An aspartate on a strand of the DUF3630 domain-containing protein from Eikenella lay in the middle of the site addressed here, with a largely nonpolar patch beside it and a helix bearing charged residues nearby. The binder was an antibody Fv, edited in rounds that each began from the best design so far. All structures and binding outcomes described here were predicted by computation, and none was measured.

Target sequence: MRTPFKLNTSLWELPSAHADDISSQYIDTALRQHPCIHLSDYAMAPNADMWAITFQGNDFIVANDLADGLSIRFSDLAQTDWAEELLAIIEPSKAT

Starting design: VH: EVQLVESGGGLVQPGGSLRLSCATSGYTGIFFNIHWVRQAPGKGLEWVASIYDYFDSTNYNQRFKGRFTISLDKSKRTAYLQMNSLRAEDTAVYYCASTSLASFDYWGQGTLVTVSS VL: DIQMTQSPSSLSASVGDRVTITCRASQSLISKSLNRLHWYQQKPGKAPKVLISYVNNLQSGVPSRFSGSGSGTDFTLTISSLQPEDFATYYCQHLSSGYATFGQGTKVEIK

Modelled complex:
């Protein structure tokens, strides 16, 4: 069971178990192909690729940090179950 | 649609200062950013600095050694380039530009800065 | 710092010719499996405009005669059949972590 942590005063962050292995090309493709994900913005921030998306009526930021890898950022802990579902959509398939 | 408009260019003596403005409209994404890019007469493009609103970050080309400062008025979505200790080599058209999904998709028309005695 | 060198610095060609411009980076432009190299066109007296992002992704409205290829440190812009409106200067550009670097430019003149 993975618990989001407080990133700053406004955001929570849920890290991926695949943090170091996932390419930004793979993530970008997954976000653009999924019928329930709406991609609204992207930036190459100083340390991360960042995508702004809407999923299930909720706004998320997908981050692929150069050091820390893939994570999902969101404003309300109530969004955690959707953030976990979003990670499952964009992570490579994994047997666990 | 996104529009960028530079202003504040003009003639200034060596050692002087000048502040450029980049007024923006129509940008709706959360990763609002402004880059300054300059072009000396007959020369290529040279990146100067960037500011990203969401990340509260600024980045500089080391060639300018702290003479230039980028800033942002978040409420107006207007970026500024403060240029100090100006030299003849700083004579250029100064563009502002912004990214959307990958590259500099939005550009202003530029403002001319002339540094001359 | 990354240095970007274009070749040639200028060229002249006839309408209908195939034109190839190269861009070489001093170090690899790949991070997180993305080749972070873009191509711009600039006409005299105008701001640049993007043609191609991430090596080979044509921007909307850019004619299909433009294409890009390459990886890592070596990249190519190709115009398959040069048209009169392609008279311009072309720049390669790296953008990563909020920093950008441009090549010195290639001026294309129509005979």
């Amino acid at each position: 069971m993975r618990t989001p942590f407080k990133l700053n005063t406004s955001l929570w962050e849920l890290p991926s178990a695949h943090a170091d292995d996932i390419s930004s090309q793979y993530i970008d493709t997954a976000l653009r192909q999924h019928p329930c994900i709406h991609l609204s913005d992207y930036a190459m921030a100083p340390n991360a690729d960042m995508w702004a998306i809407t999923f299930q009526g909720n706004d998320f930021i997908v981050a692929n940090d150069l050091a820390d890898g893939l994570s999902i950022r969101f404003s309300d802990l109530a969004q955690t179950d959707w953030a976990e579902e979003l990670l499952a959509i964009i992570e490579p398939s994994k047997a666990t | 649609e996104v529009q960028l408009v530079e202003s504040g260019g003009g003639l200034v003596q060596p050692g002087g200062s000048l502040r450029l403005s980049c007024a923006t409209s129509g940008y709706t994404g959360i990763f609002f950013n402004i880059h300054w890019v300059r072009q000396a007469p007959g020369k290529g493009l040279e990146w100067v600095a960037s500011i990203y609103d969401y990340f509260d970050s600024t980045n500089y080309n080391q060639r300018f050694k702290g003479r230039f400062t980028i800033s942002l008025d978040k409420s107006k979505r207007t970026a500024y380039l403060q240029m100090n200790s100006l030299r003849a080599e700083d004579t250029a058209v100064y563009y502002c530009a912004s990214t959307s999904l990958a590259s500099f998709d939005y550009w202003g028309q530029g403002t001319l800065v002339t540094v001359s005695s | 710092d990354i240095q970007m060198t274009q070749s040639p610095s200028s060229l002249s060609a006839s309408v209908g010719d195939r034109v190839t411009i190269t861009c070489r980076a001093s170090q690899s432009l790949i991070s997180k499996s993305l080749n972070r190299l873009h191509w711009y066109q600039q006409k005299p007296g105008k701001a640049p405009k993007v043609l191609i992002s991430y090596v080979n992704n044509l921007q909307s409205g850019v004619p299909s005669r433009f294409s890009g290829s390459g990886s890592g440190t070596d990249f190519t812009l190709t115009i398959s059949s040069l048209q009169p409106e392609d008279f311009a200067t072309y720049y390669c550009q790296h953008l990563s972590s909020g920093y950008a670097t441009f090549g010195q430019g290639t001026k294309v003149e129509i005979k």

Binder residues carry H: for the heavy chain or L: for the light chain, and target residues have no prefix. Numbering is sequential along each chain and follows no antibody scheme.

In the starting model, CDR-H1 hydrogen-bonded to that aspartate, D41, and together with CDR-H2 covered the patch around A43, M50, A52 and I61. CDR-H3 also rested against D41, while CDR-L1 reached S24 and Q25 on the helix, as well as M44 and D49.

## Round 1: H:F31→D

H:F31→D, in CDR-H1, was predicted to impair binding and was dropped. The phenylalanine had hydrogen-bonded to D41 through its backbone while nestling among D41, Y42, A43, M50, W51 and A52. The variant could not be placed reliably, so its contacts were unknown. Aspartate probably suited the spot poorly because it removed a broad nonpolar surface and brought a negative charge close to D41.

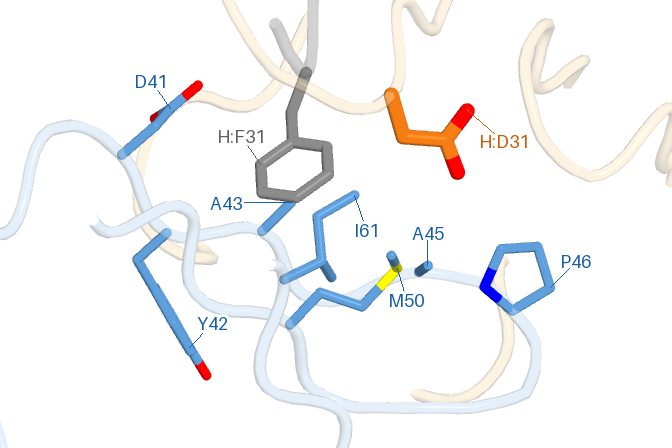
H:F31→D, with the old side chain in gray, the new one in orange and target residues, including D41, Y42, A43 and M50, in blue. The close-ups each come from a single predicted structure, whose polar contacts are dashed; only those that persist from model to model count as bonds in the text.

## Round 2: H:F55→L

With H:F55→L, in CDR-H2, computed binding went down, and phenylalanine stayed. Its ring had lain against A43, A45 and M50, whereas the leucine variant gave no trustworthy arrangement on the target. Both residues are hydrophobic, which suggested that the reach or flat shape of the ring mattered over these small alanines and the flexible methionine.

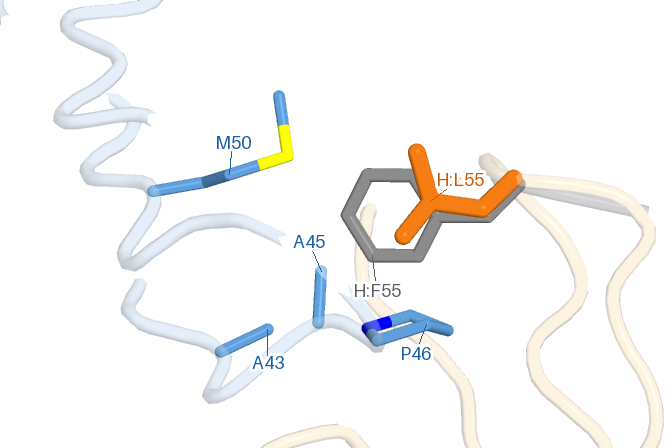
H:F55→L beside target residues A43, A45, P46 and M50.

## Round 3: H:F31→Y

The design carrying H:F31→Y was predicted to bind worse and was set aside. Tyrosine kept the ring that had sat by Y42, M50 and W51 and added only a hydroxyl, yet the modelled complex became uncertain. A plausible reading was that this niche had neither room nor a hydrogen-bonding partner for a polar tip.

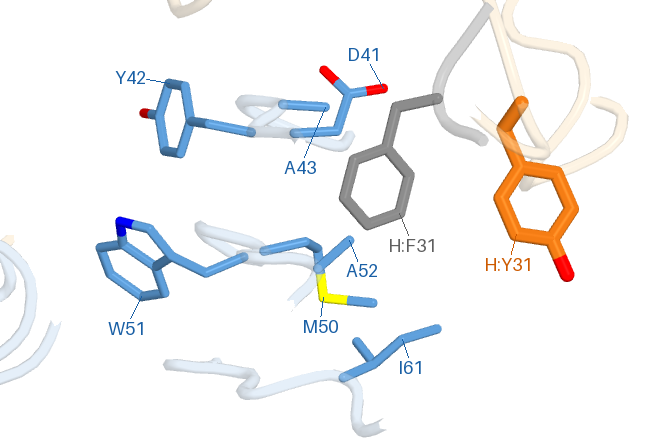
H:F31→Y, with the variant laid onto the earlier design's pose, among target residues including D41, Y42, M50 and W51.

## Round 4: L:R36→D

L:R36→D, a charge reversal in CDR-L1, was predicted to be neutral and was not adopted. Arginine had leaned on M44 and formed a salt bridge with D49, while aspartate only grazed M44. Elsewhere, the hydrogen bonds from H:Y27 to D41 and from L:K32 to S24 disappeared, as did the contact of L:K32 with N64. L:L34 newly met D28 and Y42, which may have offset those losses.

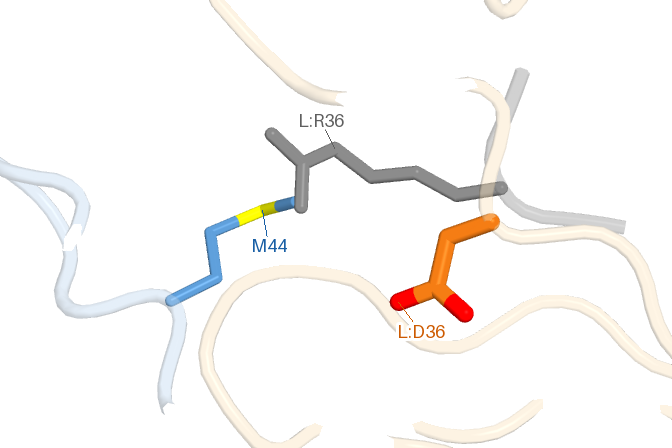
L:R36→D near target residue M44, with the old binder laid onto the new pose.

## Round 5: H:Y54→L

H:Y54→L, in CDR-H2, was expected to reduce affinity, so tyrosine was retained. It had rested on I61 in the nonpolar patch, and with leucine no dependable binding mode emerged. As at neighbouring H:F55, a shorter, branched side chain seemed unable to cover the surface that an aromatic ring had reached.

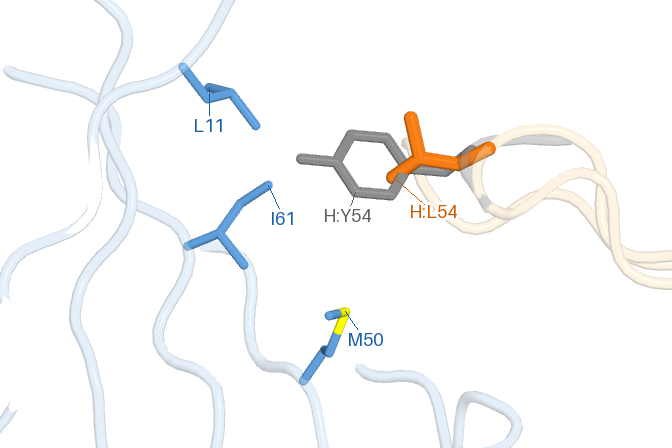
H:Y54→L with target residues L11, M50 and I61.

## Round 6: L:K32→R

Computed binding went up with L:K32→R, in CDR-L1, and this variant became the best design so far. Lysine had contacted S24, N64 and L66 and hydrogen-bonded to the backbone of D65. Arginine preserved a main-chain hydrogen bond with S24 and the contact with L66 but gave up the rest, and L:Y54 lost its hydrogen bond to Y42. Arginine's broad, positively charged end might suit this acidic target, but the contacts did not explain the gain.

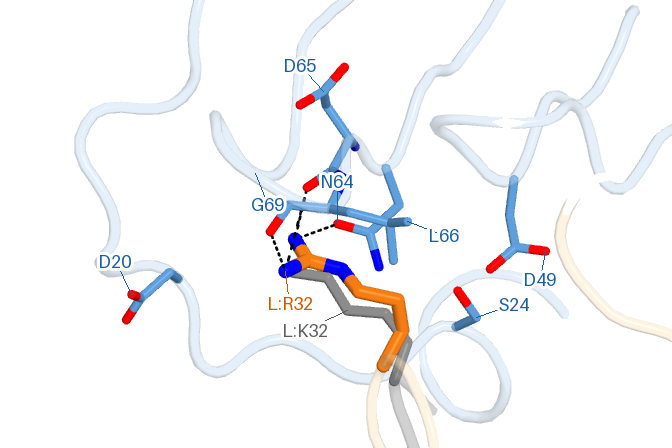
L:K32→R among target residues including S24, D49, N64, D65 and L66.

## Round 7: L:R36→Y

L:R36→Y was predicted to be deleterious and was discarded. It removed the arginine that had touched M44 and paired with D49, and the variant's position on the target was left in doubt. Since aspartate had been tolerated here, though before L:K32→R, loss of the salt bridge was unlikely to be the whole cause. The rigid bulk of the ring may have been harder to accommodate.

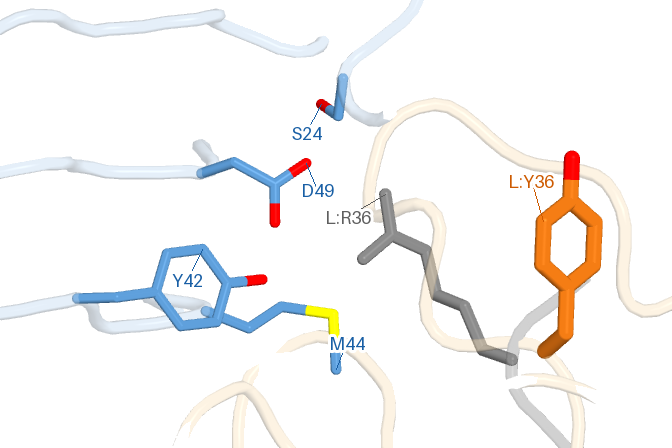
L:R36→Y, with the variant laid onto the earlier design's pose, near target residues S24, Y42, M44 and D49.

## Round 8: L:S33→G

L:S33→G, also in CDR-L1, was predicted to improve binding and was carried forward. Serine had sat against S23, whereas glycine merely brushed Q25. With no substantial new contact, the benefit may have come from relieving crowding near S23, or from glycine's ability to adopt backbone angles that are unfavorable for other residues.

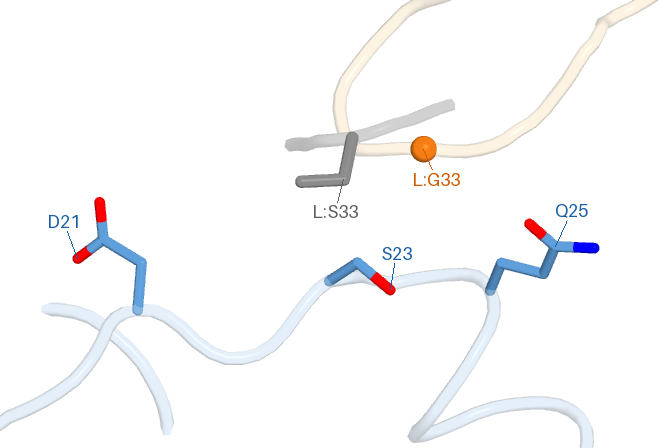
L:S33→G beside target residues D21, S23 and Q25.

## Round 9: H:L101→N

After H:L101→N, in CDR-H3, computed binding went down, and the edit was not kept. In the best design so far, leucine lay along L39, S40 and D41, and its backbone hydrogen-bonded to the target's R32. Asparagine made a hydrogen bond to R32 but no longer lay along the strand. The two side chains are similar in size, so the loss of nonpolar contact was the likely cost.

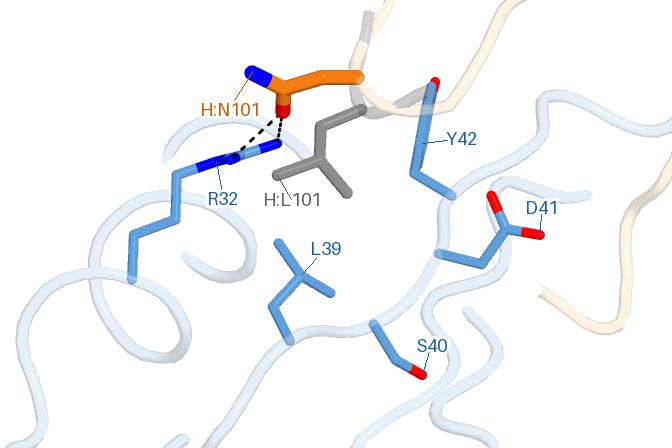
H:L101→N with target residues R32, L39, S40, D41 and Y42.

## Round 10: L:N57→R

L:N57→R, in CDR-L2, was expected to enhance affinity and joined the best design so far. Asparagine had made no lasting contact with the target, but the longer arginine reached D28 on the helix and formed a salt bridge. This also brought it near the target's positively charged R32, a repulsion that the bridge apparently outweighed. Elsewhere, H:Y27 settled against D41, which may have contributed.

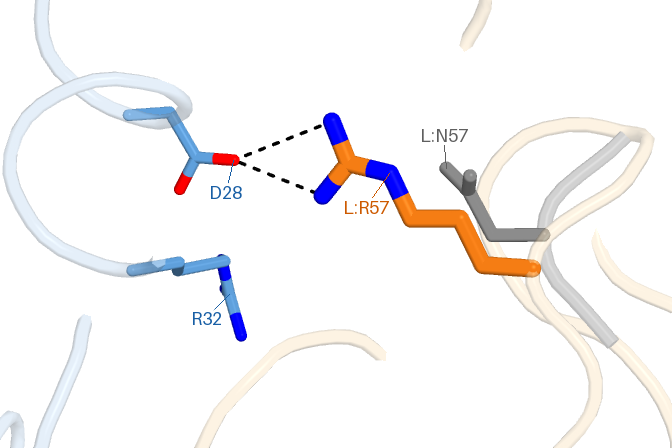
L:N57→R with target residues D28 and R32.

## Round 11: H:T99→I

The variant with H:T99→I, in CDR-H3, was predicted to bind worse and was set aside. Threonine had made only faint contact with D41 and Y42, and isoleucine made none consistently, while nearby H:L101 lost contact with S40. Replacing a hydroxyl with a larger nonpolar group may have shifted the loop, but such small contact changes offered no firm explanation.

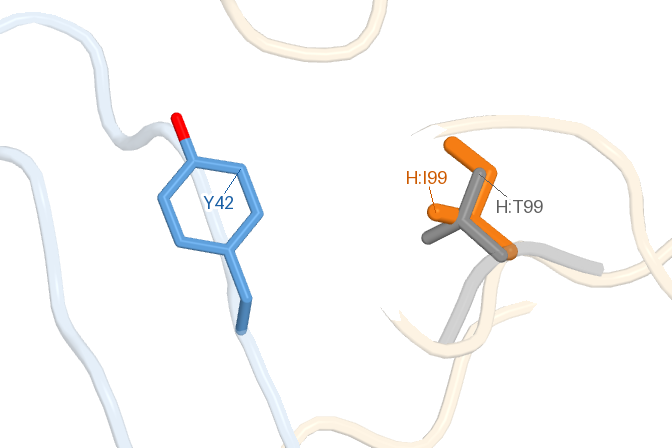
H:T99→I near target residue Y42.

## Round 12: H:F31→L

Computed binding went down sharply with H:F31→L, and phenylalanine remained. Leucine offered hydrophobic character to the niche around Y42, A43, M50 and W51, but no reliable complex was obtained. Taken with the aspartate and tyrosine variants, this suggested that the position needed a side chain both aromatic and fully nonpolar.

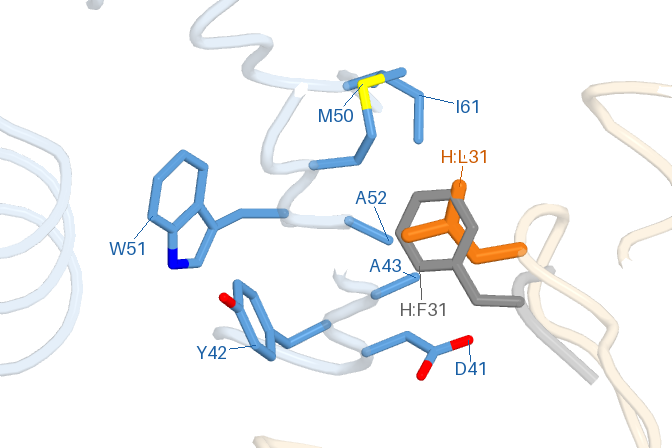
H:F31→L among target residues including D41, Y42, A43, M50 and W51.

## Round 13: H:L101→F

H:L101→F was predicted to be strongly deleterious and was dropped. Where leucine had fitted against L39, S40 and D41, with its backbone bonded to R32, the phenylalanine variant had no well-defined placement. Asparagine had seemed too polar here, and the ring was probably too large or too rigid, pointing to a preference for a medium-sized aliphatic residue.

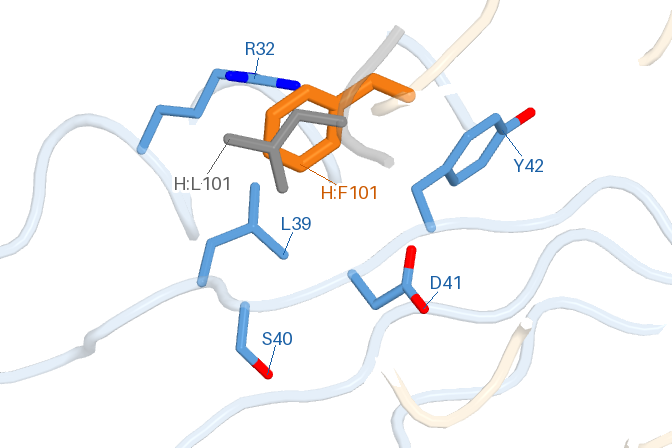
H:L101→F with target residues R32, L39, S40, D41 and Y42.

## Round 14: H:S100→L + L:N56→S + L:S97→A

H:S100→L + L:N56→S + L:S97→A, spread over CDR-H3, CDR-L2 and CDR-L3, left computed binding about the same, and the set was not adopted. H:L100 retained serine's main-chain hydrogen bond with Y42 and added contact with D41. L:A97 rested on M44, where serine had only skimmed M44, A45 and P46. Neither L:N56 nor its replacement engaged the target steadily.

Meanwhile, H:Y27 and H:L101 lost their hold on D41. Gains and losses may have cancelled, but the effects of the individual edits could not be separated.

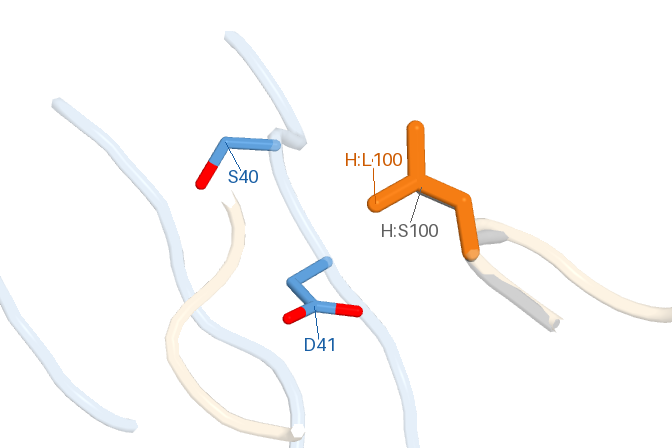
H:S100→L beside target residues S40 and D41.

## Round 15: H:T99→I + H:S100→L + H:S103→A

H:T99→I + H:S100→L + H:S103→A, all in CDR-H3, was predicted to be beneficial, and the whole set was carried forward. H:L100 again lay against D41 and kept the main-chain bond with Y42. H:I99 lightly touched Y42, where threonine had also brushed D41, and H:A103, like the serine before it, had no consistent target contact. Elsewhere, L:S97 settled onto M44 and hydrogen-bonded to its backbone, while H:Y27 lost its packing against D41 and H:L101 drew away from S40 and D41.

H:T99→I alone had been predicted to impair binding, and H:S100→L had belonged to a neutral set. The edits may therefore have reshaped the loop jointly, but H:S103→A was never tested alone, and no single edit could be credited.

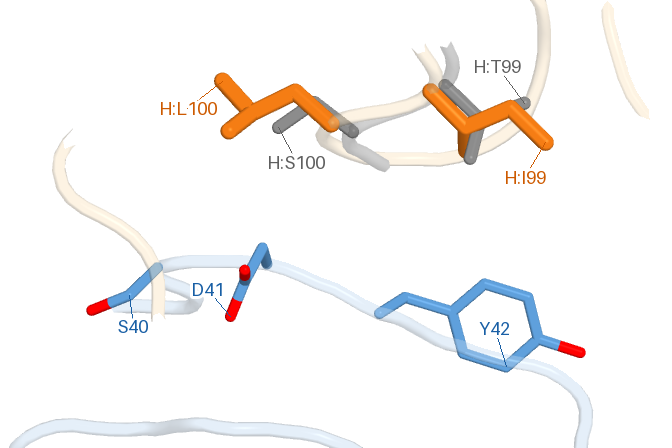
H:T99→I + H:S100→L with target residues S40, D41 and Y42.

## Round 16: L:G33→K

L:G33→K was expected to reduce affinity, so glycine stayed. Glycine had only glanced off S23 and Q25, whereas lysine pressed against S23, as the original serine had. Both residues that made this contact fared worse than glycine, suggesting that clearance or backbone freedom mattered more here than added contact.

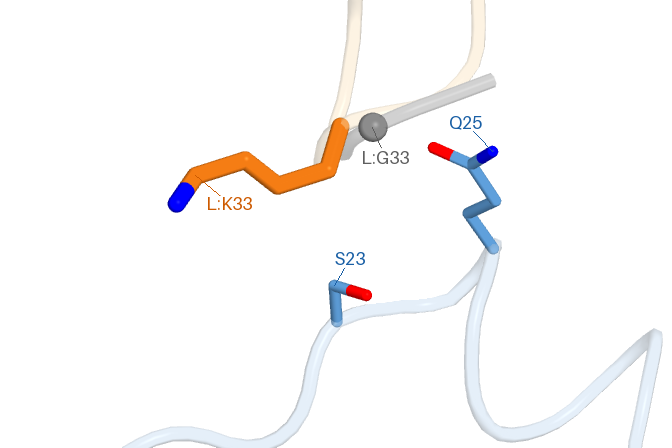
L:G33→K beside target residues S23 and Q25.

## The final design and the target's preferences

The best design overall came from round 15 and carried H:T99→I + H:S100→L + H:S103→A + L:K32→R + L:S33→G + L:N57→R. It was predicted to bind far better than the starting design, and its interface was modelled with confidence.

Final design: VH: EVQLVESGGGLVQPGGSLRLSCATSGYTGIFFNIHWVRQAPGKGLEWVASIYDYFDSTNYNQRFKGRFTISLDKSKRTAYLQMNSLRAEDTAVYYCASILLAAFDYWGQGTLVTVSS VL: DIQMTQSPSSLSASVGDRVTITCRASQSLISRGLNRLHWYQQKPGKAPKVLISYVNRLQSGVPSRFSGSGSGTDFTLTISSLQPEDFATYYCQHLSSGYATFGQGTKVEIK

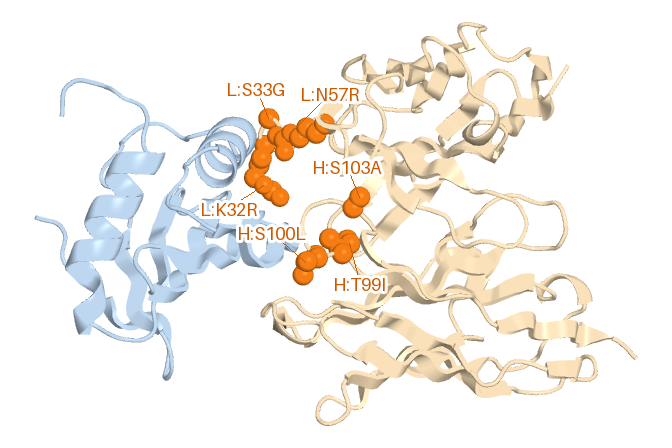
The whole final complex, with the target in pale blue, the binder in pale orange and the side chains that differ from the start as orange spheres.

The predictions favored aromatic residues over the nonpolar patch: H:F31 among Y42, A43, M50, W51 and A52, H:Y54 on M50 and I61, and H:F55 on A43, A45 and M50. Hydrogen bonds held the central strand, with D41 bound by H:Y27 and the backbones of H:I30 and H:F31, and Y42 by the backbone of H:L100. In CDR-H3, they favored the medium-sized aliphatic H:L101 beside L39, along with H:I99, H:L100 and H:A103 as a set.

On the light chain, they favored arginines facing the target's aspartates. In the final model L:R57 paired with D28, and both L:R32 and L:R36 with D49, although the charge of L:R36 had appeared dispensable earlier. L:G33 was best left without a side chain. The changes to avoid, by these predictions, were leucine in place of H:F31, H:Y54 or H:F55, a charge or hydroxyl at H:F31, a polar or aromatic residue at H:L101, tyrosine at L:R36, and added bulk at L:G33.